# Side-chain replacements in an antibody Fv against a clostridial eL8/eL30/eS12/Gadd45 domain protein

The surface covered by this antibody Fv spans helices near both ends of the target chain, an acidic helix, and neighbouring strands and loops. The target is a ribosomal protein eL8/eL30/eS12/Gadd45 domain-containing protein from Clostridia.

Target sequence: MENDKALSMLGICRRAGKLSCGHDAAQTAIKHGHAMLCLLSSDASERLCEEFERACSSEGRSVPLIKTGYTMQEIGHATSLRSAVLTVDDRGLASRIQTILNIAYGEDNV

Starting Fv: VH: QVQLVQSGAEVKKPGASVKVSCKAFGYTFTDFFIHWVRQAPGQGLEWVGWIRTFNGNTNYAQKFQGRVTMTRDTSISTAYMELSRLRSDDTAVYYCARAHPFAPPLDIWGQGTMVTVSS VL: DIQMTQSPSSVSASVGDRVTIACRASESVVRFLNWYQQRPGKAPQLLIYAAKNLRSGVPSRFSGSGSGTDFTLTINSLQPEDFATYYCQQSSSTRFTFGGGTKLEIK

In silico complex, binder last:
């Protein structure tokens, strides 16, 4: 539990005040240009996923959107905020999370 | 360097069980899910399920509920898939593959384990 | 579970040709659609993730497109090493599903 590096990073974002959790907060962060990365829980509804795909890529925006392998419950345990959608609102922290993705996929594709 | 190495081929009779192993090298085993995917001869890929190596939580395809058990031993970086009550249509190559929880595509695959079920 | 349908089931083509492979989901998978290449006798290999992103080391002649329910893999200027079976796979649900595969054969 304490050794999950990806969930620990979300906890760090939360404690730094750089996490917007839930539908309305995440939408606001995206629309106002604060969101650097958008994350969906594994159990997020199809409708929610479609909504945030549009939000992240509409109006010339290009916010990265990732469907994670974590349930709302797992995210809630790590961040104290049970959410199906959240945004990372700091470029440095978002970049560190995307570096984890580079290890998984290779540098050229992230 | 990063690789998944699976146990050798198995020949089983109908009604028996098989347990296939998948050992991880070159990365932190508990950082990734392990998925199991099978492929019958001449057929396509069929997802069997995943295990979250960090805590042992599992999710199985509905077709395999009640017959498959996925486990892991984090001390030796090894995942296992056991399929019980084997029948001839379980004859397939069984693959393990990893997925990062932030990036669910299956980026590294094992070499596969042929399981043959015949009388 | 989400059903994935690939078409065609097989294609015959020549080196240098352009080939397009389609994948359809029974319900929206948004853009959480991945493509794998499987050469004969080998394990599948990840080619494209999130509909359009090439894995590191994948040649630029491969491209992916689509969102929602309809997706396409395109190979421009086929090379001898591209003759393989291609699978789409959705990662939108916690339970993954694969398409039936498209076998690309030399003409």
């Amino acid at each position: 539990m304490e050794n999950d590096k990806a969930l620990s990073m979300l906890g760090i974002c939360r404690r730094a005040g750089k996490l917007s959790c839930g539908h309305d907060a995440a939408q606001t962060a995206i629309k106002h240009g604060h969101a650097m990365l958008c994350l969906l829980s594994s159990d997020a509804s199809e409708r929610l996923c479609e909504e945030f795909e549009r939000a992240c890529s509409s109006e010339g925006r290009s916010v990265p959107l990732i469907k994670t392998g974590y349930t709302m419950q797992e995210i809630g345990h790590a961040t104290s905020l049970r959410s199906a959608v959240l945004t990372v609102d700091d470029r440095g922290l978002a970049s560190r999370i995307q570096t984890i993705l580079n290890i998984a996929y290779g540098e050229d594709n992230v | 360097q990063v690789q998944l190495v699976q146990s050798g081929a198995e020949v089983k009779k109908p009604g028996a069980s098989v347990k296939v192993s998948c050992k991880a090298f070159g990365y932190t085993f508990t950082d990734f899910f392990i998925h199991w995917v099978r492929q019958a001869p001449g057929q396509g890929l069929e997802w069997v399920g995943w295990i979250r190596t960090f805590n042992g939580n599992t999710n199985y395809a509905q077709k395999f509920q009640g017959r498959v058990t996925m486990t892991r031993d984090t001390s030796i970086s090894t995942a296992y898939m056991e399929l019980s009550r084997l029948r001839s249509d379980d004859t397939a190559v069984y693959y393990c593959a990893r997925a990062h929880p932030f990036a669910p595509p299956l980026d590294i695959w094992g070499q596969g384990t042929m399981v043959t079920v015949s009388s | 579970d989400i059903q994935m349908t690939q078409s065609p089931s097989s294609v015959s083509a020549s080196v240098g040709d352009r080939v397009t492979i389609a994948c359809r989901a029974s319900e929206s998978v948004v853009r959480f659609l991945n493509w794998y290449q499987q050469r004969p006798g080998k394990a599948p290999q990840l080619l494209i993730y999130a509909a359009k992103n090439l894995r590191s080391g994948v040649p630029s002649r491969f491209s992916g497109s689509g969102s929602g329910t309809d997706f396409t893999l395109t190979i421009n200027s086929l090379q001898p090493e591209d003759f393989a079976t291609y699978y789409c796979q959705q990662s939108s649900s916690t339970r993954f599903t694969f398409g039936g595969g498209t076998k690309l054969e030399i003409k």

All structures and outcomes here come from computed predictions of the interface, not from measurements. Numbering is sequential along each chain and follows no antibody convention. Each variant is made from, and compared with, the parent sequence, meaning the highest-ranked design up to that point.

## CDR-H3, CDR-L2 and CDR-H2 at the terminal helices and central loop

Variant 1, P to G at position 105 of VH in CDR-H3, ranks higher and becomes the parent sequence. The proline rests against target Y105, whereas the glycine hydrogen-bonds to that tyrosine through its backbone, and VH D107 also comes into contact with it. Glycine has the backbone NH that proline lacks and is more flexible, which may let the loop fit the tyrosine better.

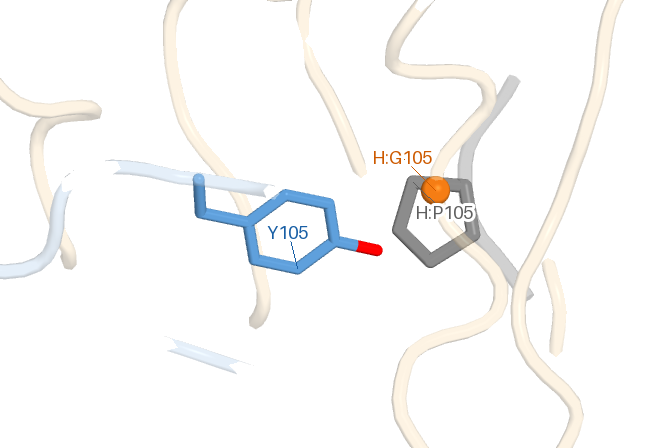
P to G at VH position 105 beside target Y105, with the old side chain in gray, the new residue in orange and the target in blue. Only one of the repeated predictions is pictured each time, with dashes for its possible hydrogen bonds; the discussion ignores those that don't recur across predictions.

Variant 2, N to Y at position 53 of VL in CDR-L2, is predicted to be neutral and is not kept. The asparagine has no stable partner, while the tyrosine reaches target N109 near the chain's end. Elsewhere, VH F102 gains contact with target L101 and VL S28 loses a backbone hydrogen bond to target E46, so the gains may be minor or offset.

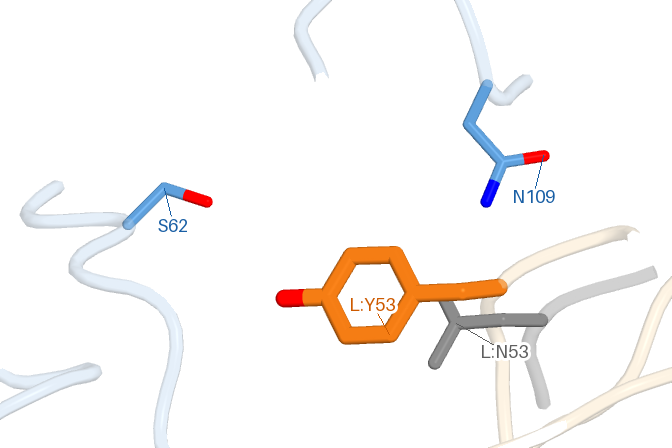
N to Y at VL position 53, with target S62 and N109.

Variant 3, F to Y at position 54 of VH in CDR-H2, ranks level with the parent sequence, which stays in place. Either ring lies against target E2 and D4, and the added hydroxyl finds no hydrogen-bond partner on the target.

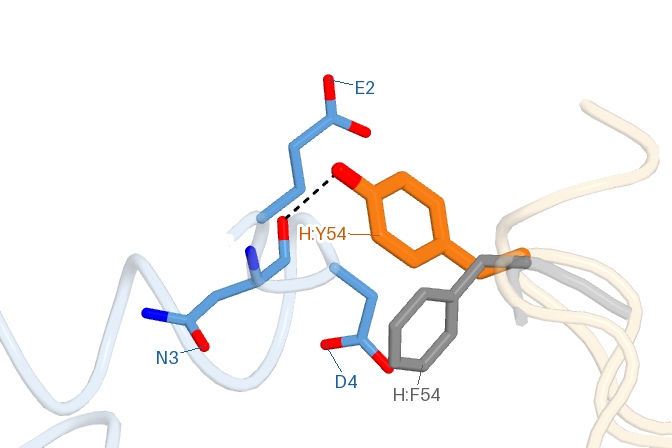
F to Y at VH position 54, with target E2, N3 and D4.

Variant 4 combines H to V at position 100 and F to Y at position 102 of VH, both in CDR-H3, and is a far poorer predicted binder. In the parent sequence, VH H100 contacts target I100, and VH F102 sits in a largely nonpolar pocket formed by target A6, L10, T68, Y70 and I97. The variant cannot be placed reliably on the target, so its contacts are unknown. Burying a hydroxyl in that pocket could be costly, but the effects of the replacements cannot be separated, and both are dropped.

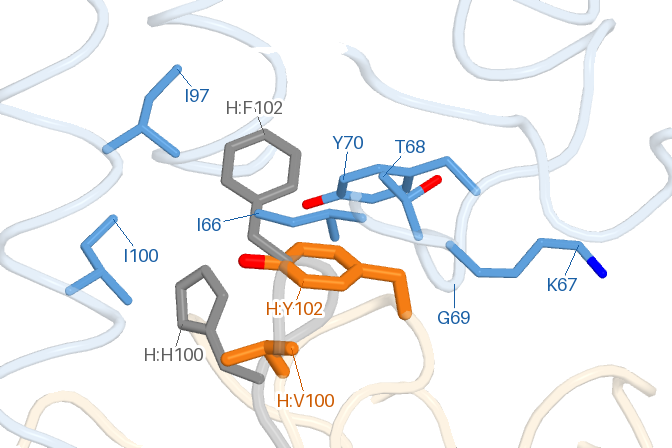
H to V at VH position 100 and F to Y at VH position 102, overlaid on the parent pose with target I66 to Y70, I97 and I100.

With variant 5, R to K at position 52 of VH in CDR-H2, predicted affinity increases greatly, and the lysine is carried forward. The arginine forms salt bridges with target D4 and E74 and lies against target Y70. The lysine keeps the bridge to E74 and adds a hydrogen bond to the backbone of target G69. VH F33 and F54 now reach target Y70, and VH F54 also meets target L7. The slimmer cation appears to let these rings close in, outweighing the lost salt bridge.

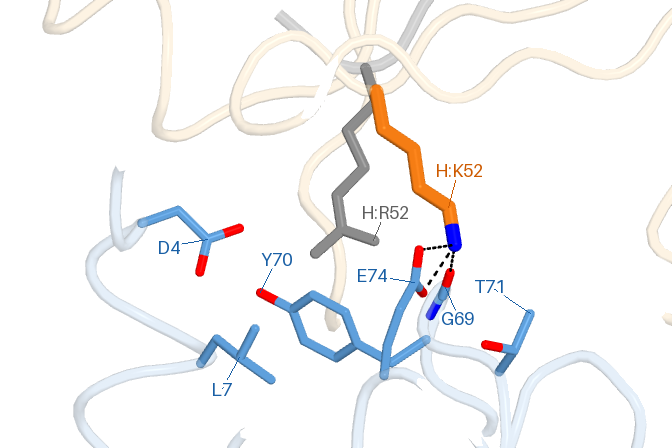
R to K at VH position 52, with target D4, L7, G69, Y70 and E74.

Variant 6, R to Y at position 98 of VH at the base of CDR-H3, is predicted to be strongly deleterious and is discarded. The arginine only grazes target A104 and the tyrosine makes no lasting contact, so the interface contacts do not explain the result. The arginine may instead support the shape of the loop.

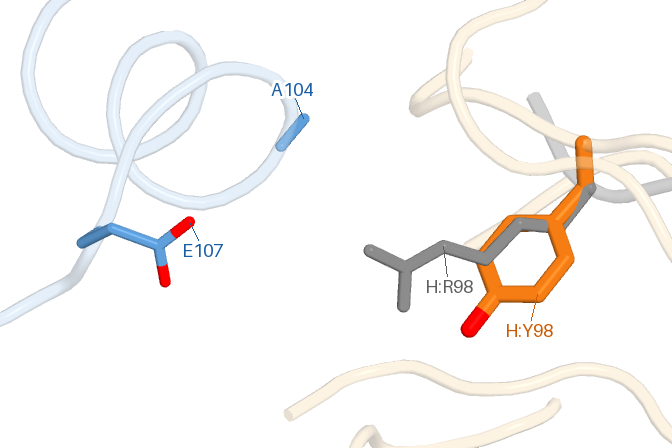
R to Y at VH position 98, with target A104 and E107.

Variant 7 pairs F to Y at position 54 of VH with S to Y at position 91 of VL, in CDR-L3. It is a better predicted binder, and both replacements enter the parent sequence. VH Y54 keeps the phenylalanine's contacts with target D4 and L7, gives up target Y70, and hydrogen-bonds to target E74, a bond absent in variant 3. VL Y91 lies against target K67, whereas the serine has no consistent partner. The lysine now at VH position 52 may help the Y54 hydroxyl reach its acceptor, but either tyrosine could account for the gain.

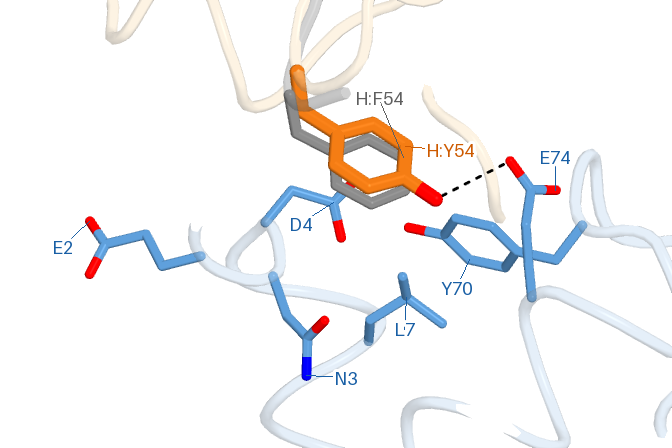
F to Y at VH position 54, with target D4, L7, Y70 and E74.

Variant 8, R to T at position 55 of VL in CDR-L2, is predicted to be harmless but is not adopted. Both side chains touch target Y105, and only the arginine hydrogen-bonds to its backbone. That bond seems to contribute little.

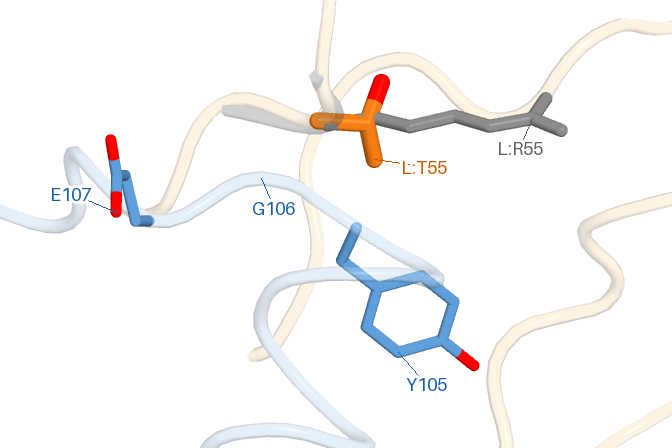
R to T at VL position 55, with target Y105, G106 and E107.

Variant 9, P to R at position 101 of VH in CDR-H3, ranks far lower, and the proline stays. The proline lies against target Y70 and shares a main-chain hydrogen bond with target G69. The arginine variant yields no dependable model of the complex. A long, charged side chain may fit poorly here, or the loop may need proline's rigidity.

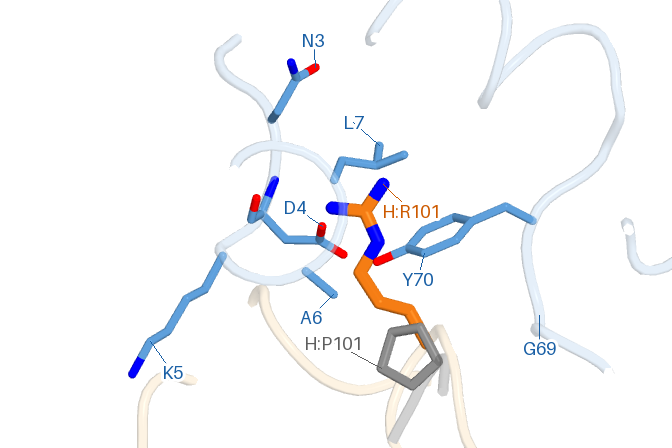
P to R at VH position 101, overlaid on the parent pose with target N3 to L7, G69 and Y70.

## The VL face and the tip of CDR-H3

Variant 10 carries S to Y at position 28 and F to G at position 32 of VL, both in CDR-L1. Predicted affinity decreases sharply, and neither is kept. VL S28 touches target E46 and hydrogen-bonds to target E50, while the tyrosine extends along the acidic helix, with hydrogen bonds to target E46 and E53. VL F32 covers target L40, C49, L65 and K67, and glycine holds none of these contacts. Loss of this largely hydrophobic packing is the likelier cause, although it is not tested alone.

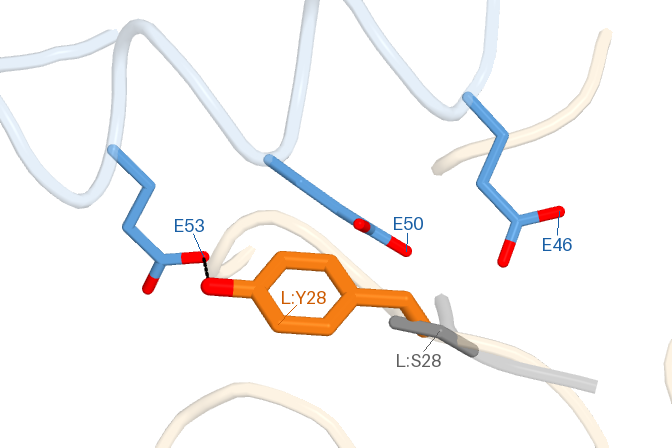
S to Y at VL position 28, with target E46, E50 and E53.

Variant 11, with F to G at position 102 of VH and Y to I at position 49 of the VL framework, is predicted to be very harmful and is set aside. The glycine vacates the phenylalanine's pocket and only brushes target I66, K67 and L101, and VH H100 loses contact with target I100. The isoleucine, like the tyrosine it replaces, touches target Y105. The emptied pocket is a plausible explanation, though the pairing leaves this uncertain.

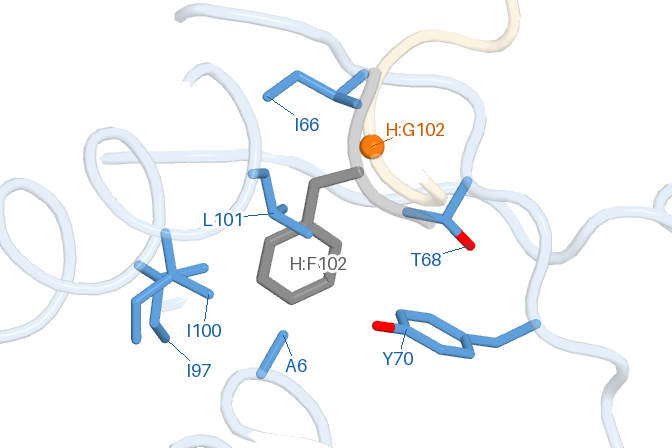
F to G at VH position 102, with target A6, T68, Y70, I97 and L101.

Variant 12, S to N at position 28 together with Y to L at position 49 of VL, ranks about the same and leaves the parent sequence unchanged. The asparagine preserves the serine's contacts and adds a hydrogen bond to target E46, while the leucine loses touch with target Y105. Unless these effects cancel, both positions have some tolerance, which fits the suspicion that the lost phenylalanines matter most in variants 10 and 11.

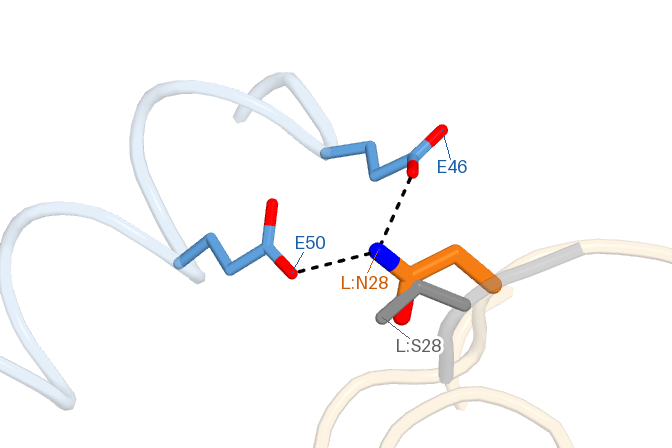
S to N at VL position 28, with target E46 and E50.

## CDR-H2 and the rim of the interface

Variant 13 joins K to R at position 52 with H to N at position 100 of VH, and is a much poorer predicted binder that is not retained. The arginine regains the salt bridge to target D4 but lacks the lysine's bond to target G69. VH F33 loses target Y70, and VH Y54 loses its bond to target E74. The asparagine still touches target A104 but exchanges packing against target I100 for a hydrogen bond to its backbone. Either replacement could contribute.

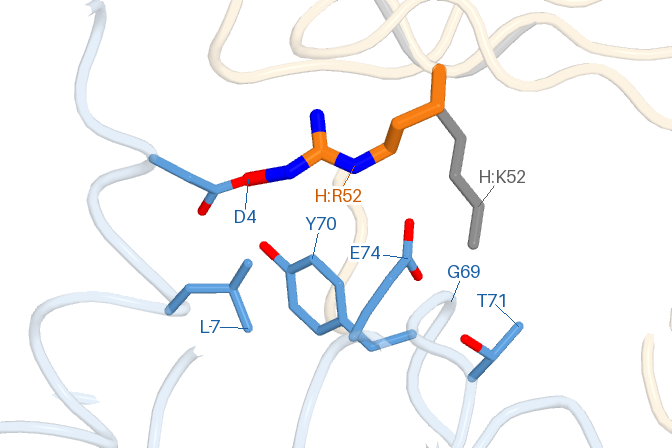
K to R at VH position 52, with target D4, L7, G69, Y70 and E74.

Variant 14, K to R at position 52 of VH alone, also ranks far lower, so the lysine remains. Arginine again bridges target D4 and E74 and lies against target Y70, while the bond to target G69 and the contact of VH F33 with Y70 disappear. This mirrors variant 5. The replacement suffices for a large predicted loss, leaving the effect of asparagine at VH position 100 unresolved.

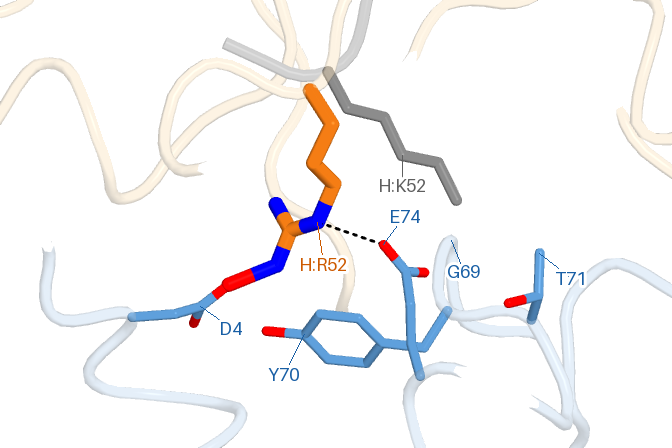
K to R at VH position 52, with target D4, G69, Y70, T71 and E74.

In variant 15, T to S at position 94 of VL in CDR-L3, predicted affinity is essentially unchanged, and the threonine is retained. Removing the methyl group loses the contact with target S42, which apparently carries little weight.

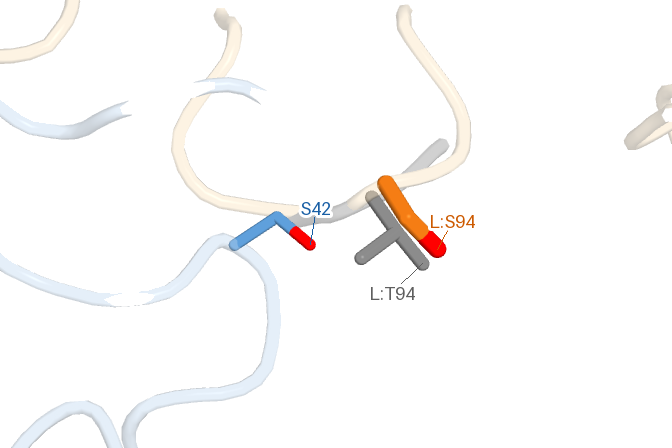
T to S at VL position 94, with target S42.

Variant 16, F to Y at position 32 of VH in CDR-H1, is predicted to be neutral and is not taken up. The phenylalanine rests on target A104, whereas the tyrosine only skims it, suggesting that close packing here is not critical.

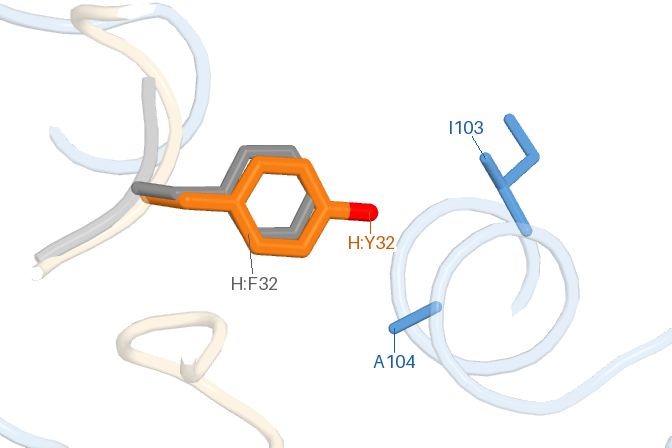
F to Y at VH position 32, with target I103 and A104.

## The whole interface

The best design overall is variant 7, which ranks far higher than the start and has a confidently predicted interface. It carries P to G at position 105, R to K at position 52 and F to Y at position 54 of VH, with S to Y at position 91 of VL.

Final Fv: VH: QVQLVQSGAEVKKPGASVKVSCKAFGYTFTDFFIHWVRQAPGQGLEWVGWIKTYNGNTNYAQKFQGRVTMTRDTSISTAYMELSRLRSDDTAVYYCARAHPFAPGLDIWGQGTMVTVSS VL: DIQMTQSPSSVSASVGDRVTIACRASESVVRFLNWYQQRPGKAPQLLIYAAKNLRSGVPSRFSGSGSGTDFTLTINSLQPEDFATYYCQQYSSTRFTFGGGTKLEIK

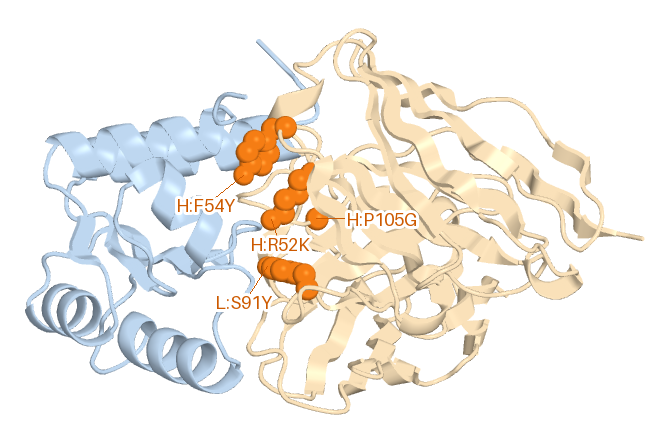
The final complex, with the target in pale blue, the binder in pale orange and the side chains that differ from the start as orange spheres.

The predictions favor a binder with phenylalanine at VH position 102, filling the pocket lined by target A6, L10, Y70 and I97, and at VL position 32, covering the patch around target L40, C49 and L65. The evidence for both comes from paired replacements. Single replacements support lysine over arginine at VH position 52, facing target G69 and E74, proline at VH position 101 beside the same target loop, and glycine over proline at VH position 105, next to target Y105. Tyrosines at VH position 54 and VL position 91 are favored together in the lysine background.

The predictions disfavor stripping the rings from VH F102 or VL F32, combining valine at VH position 100 with tyrosine at 102, and placing arginine at VH position 101. They also disfavor exchanging VH R98 for tyrosine, despite its marginal contact. The replacements tried at VL positions 53, 55 and 94 and VH position 32 make little difference. Overall, a close fit around target G69, Y70 and Y105 appears to matter more than an extra salt bridge or added contacts at the rim.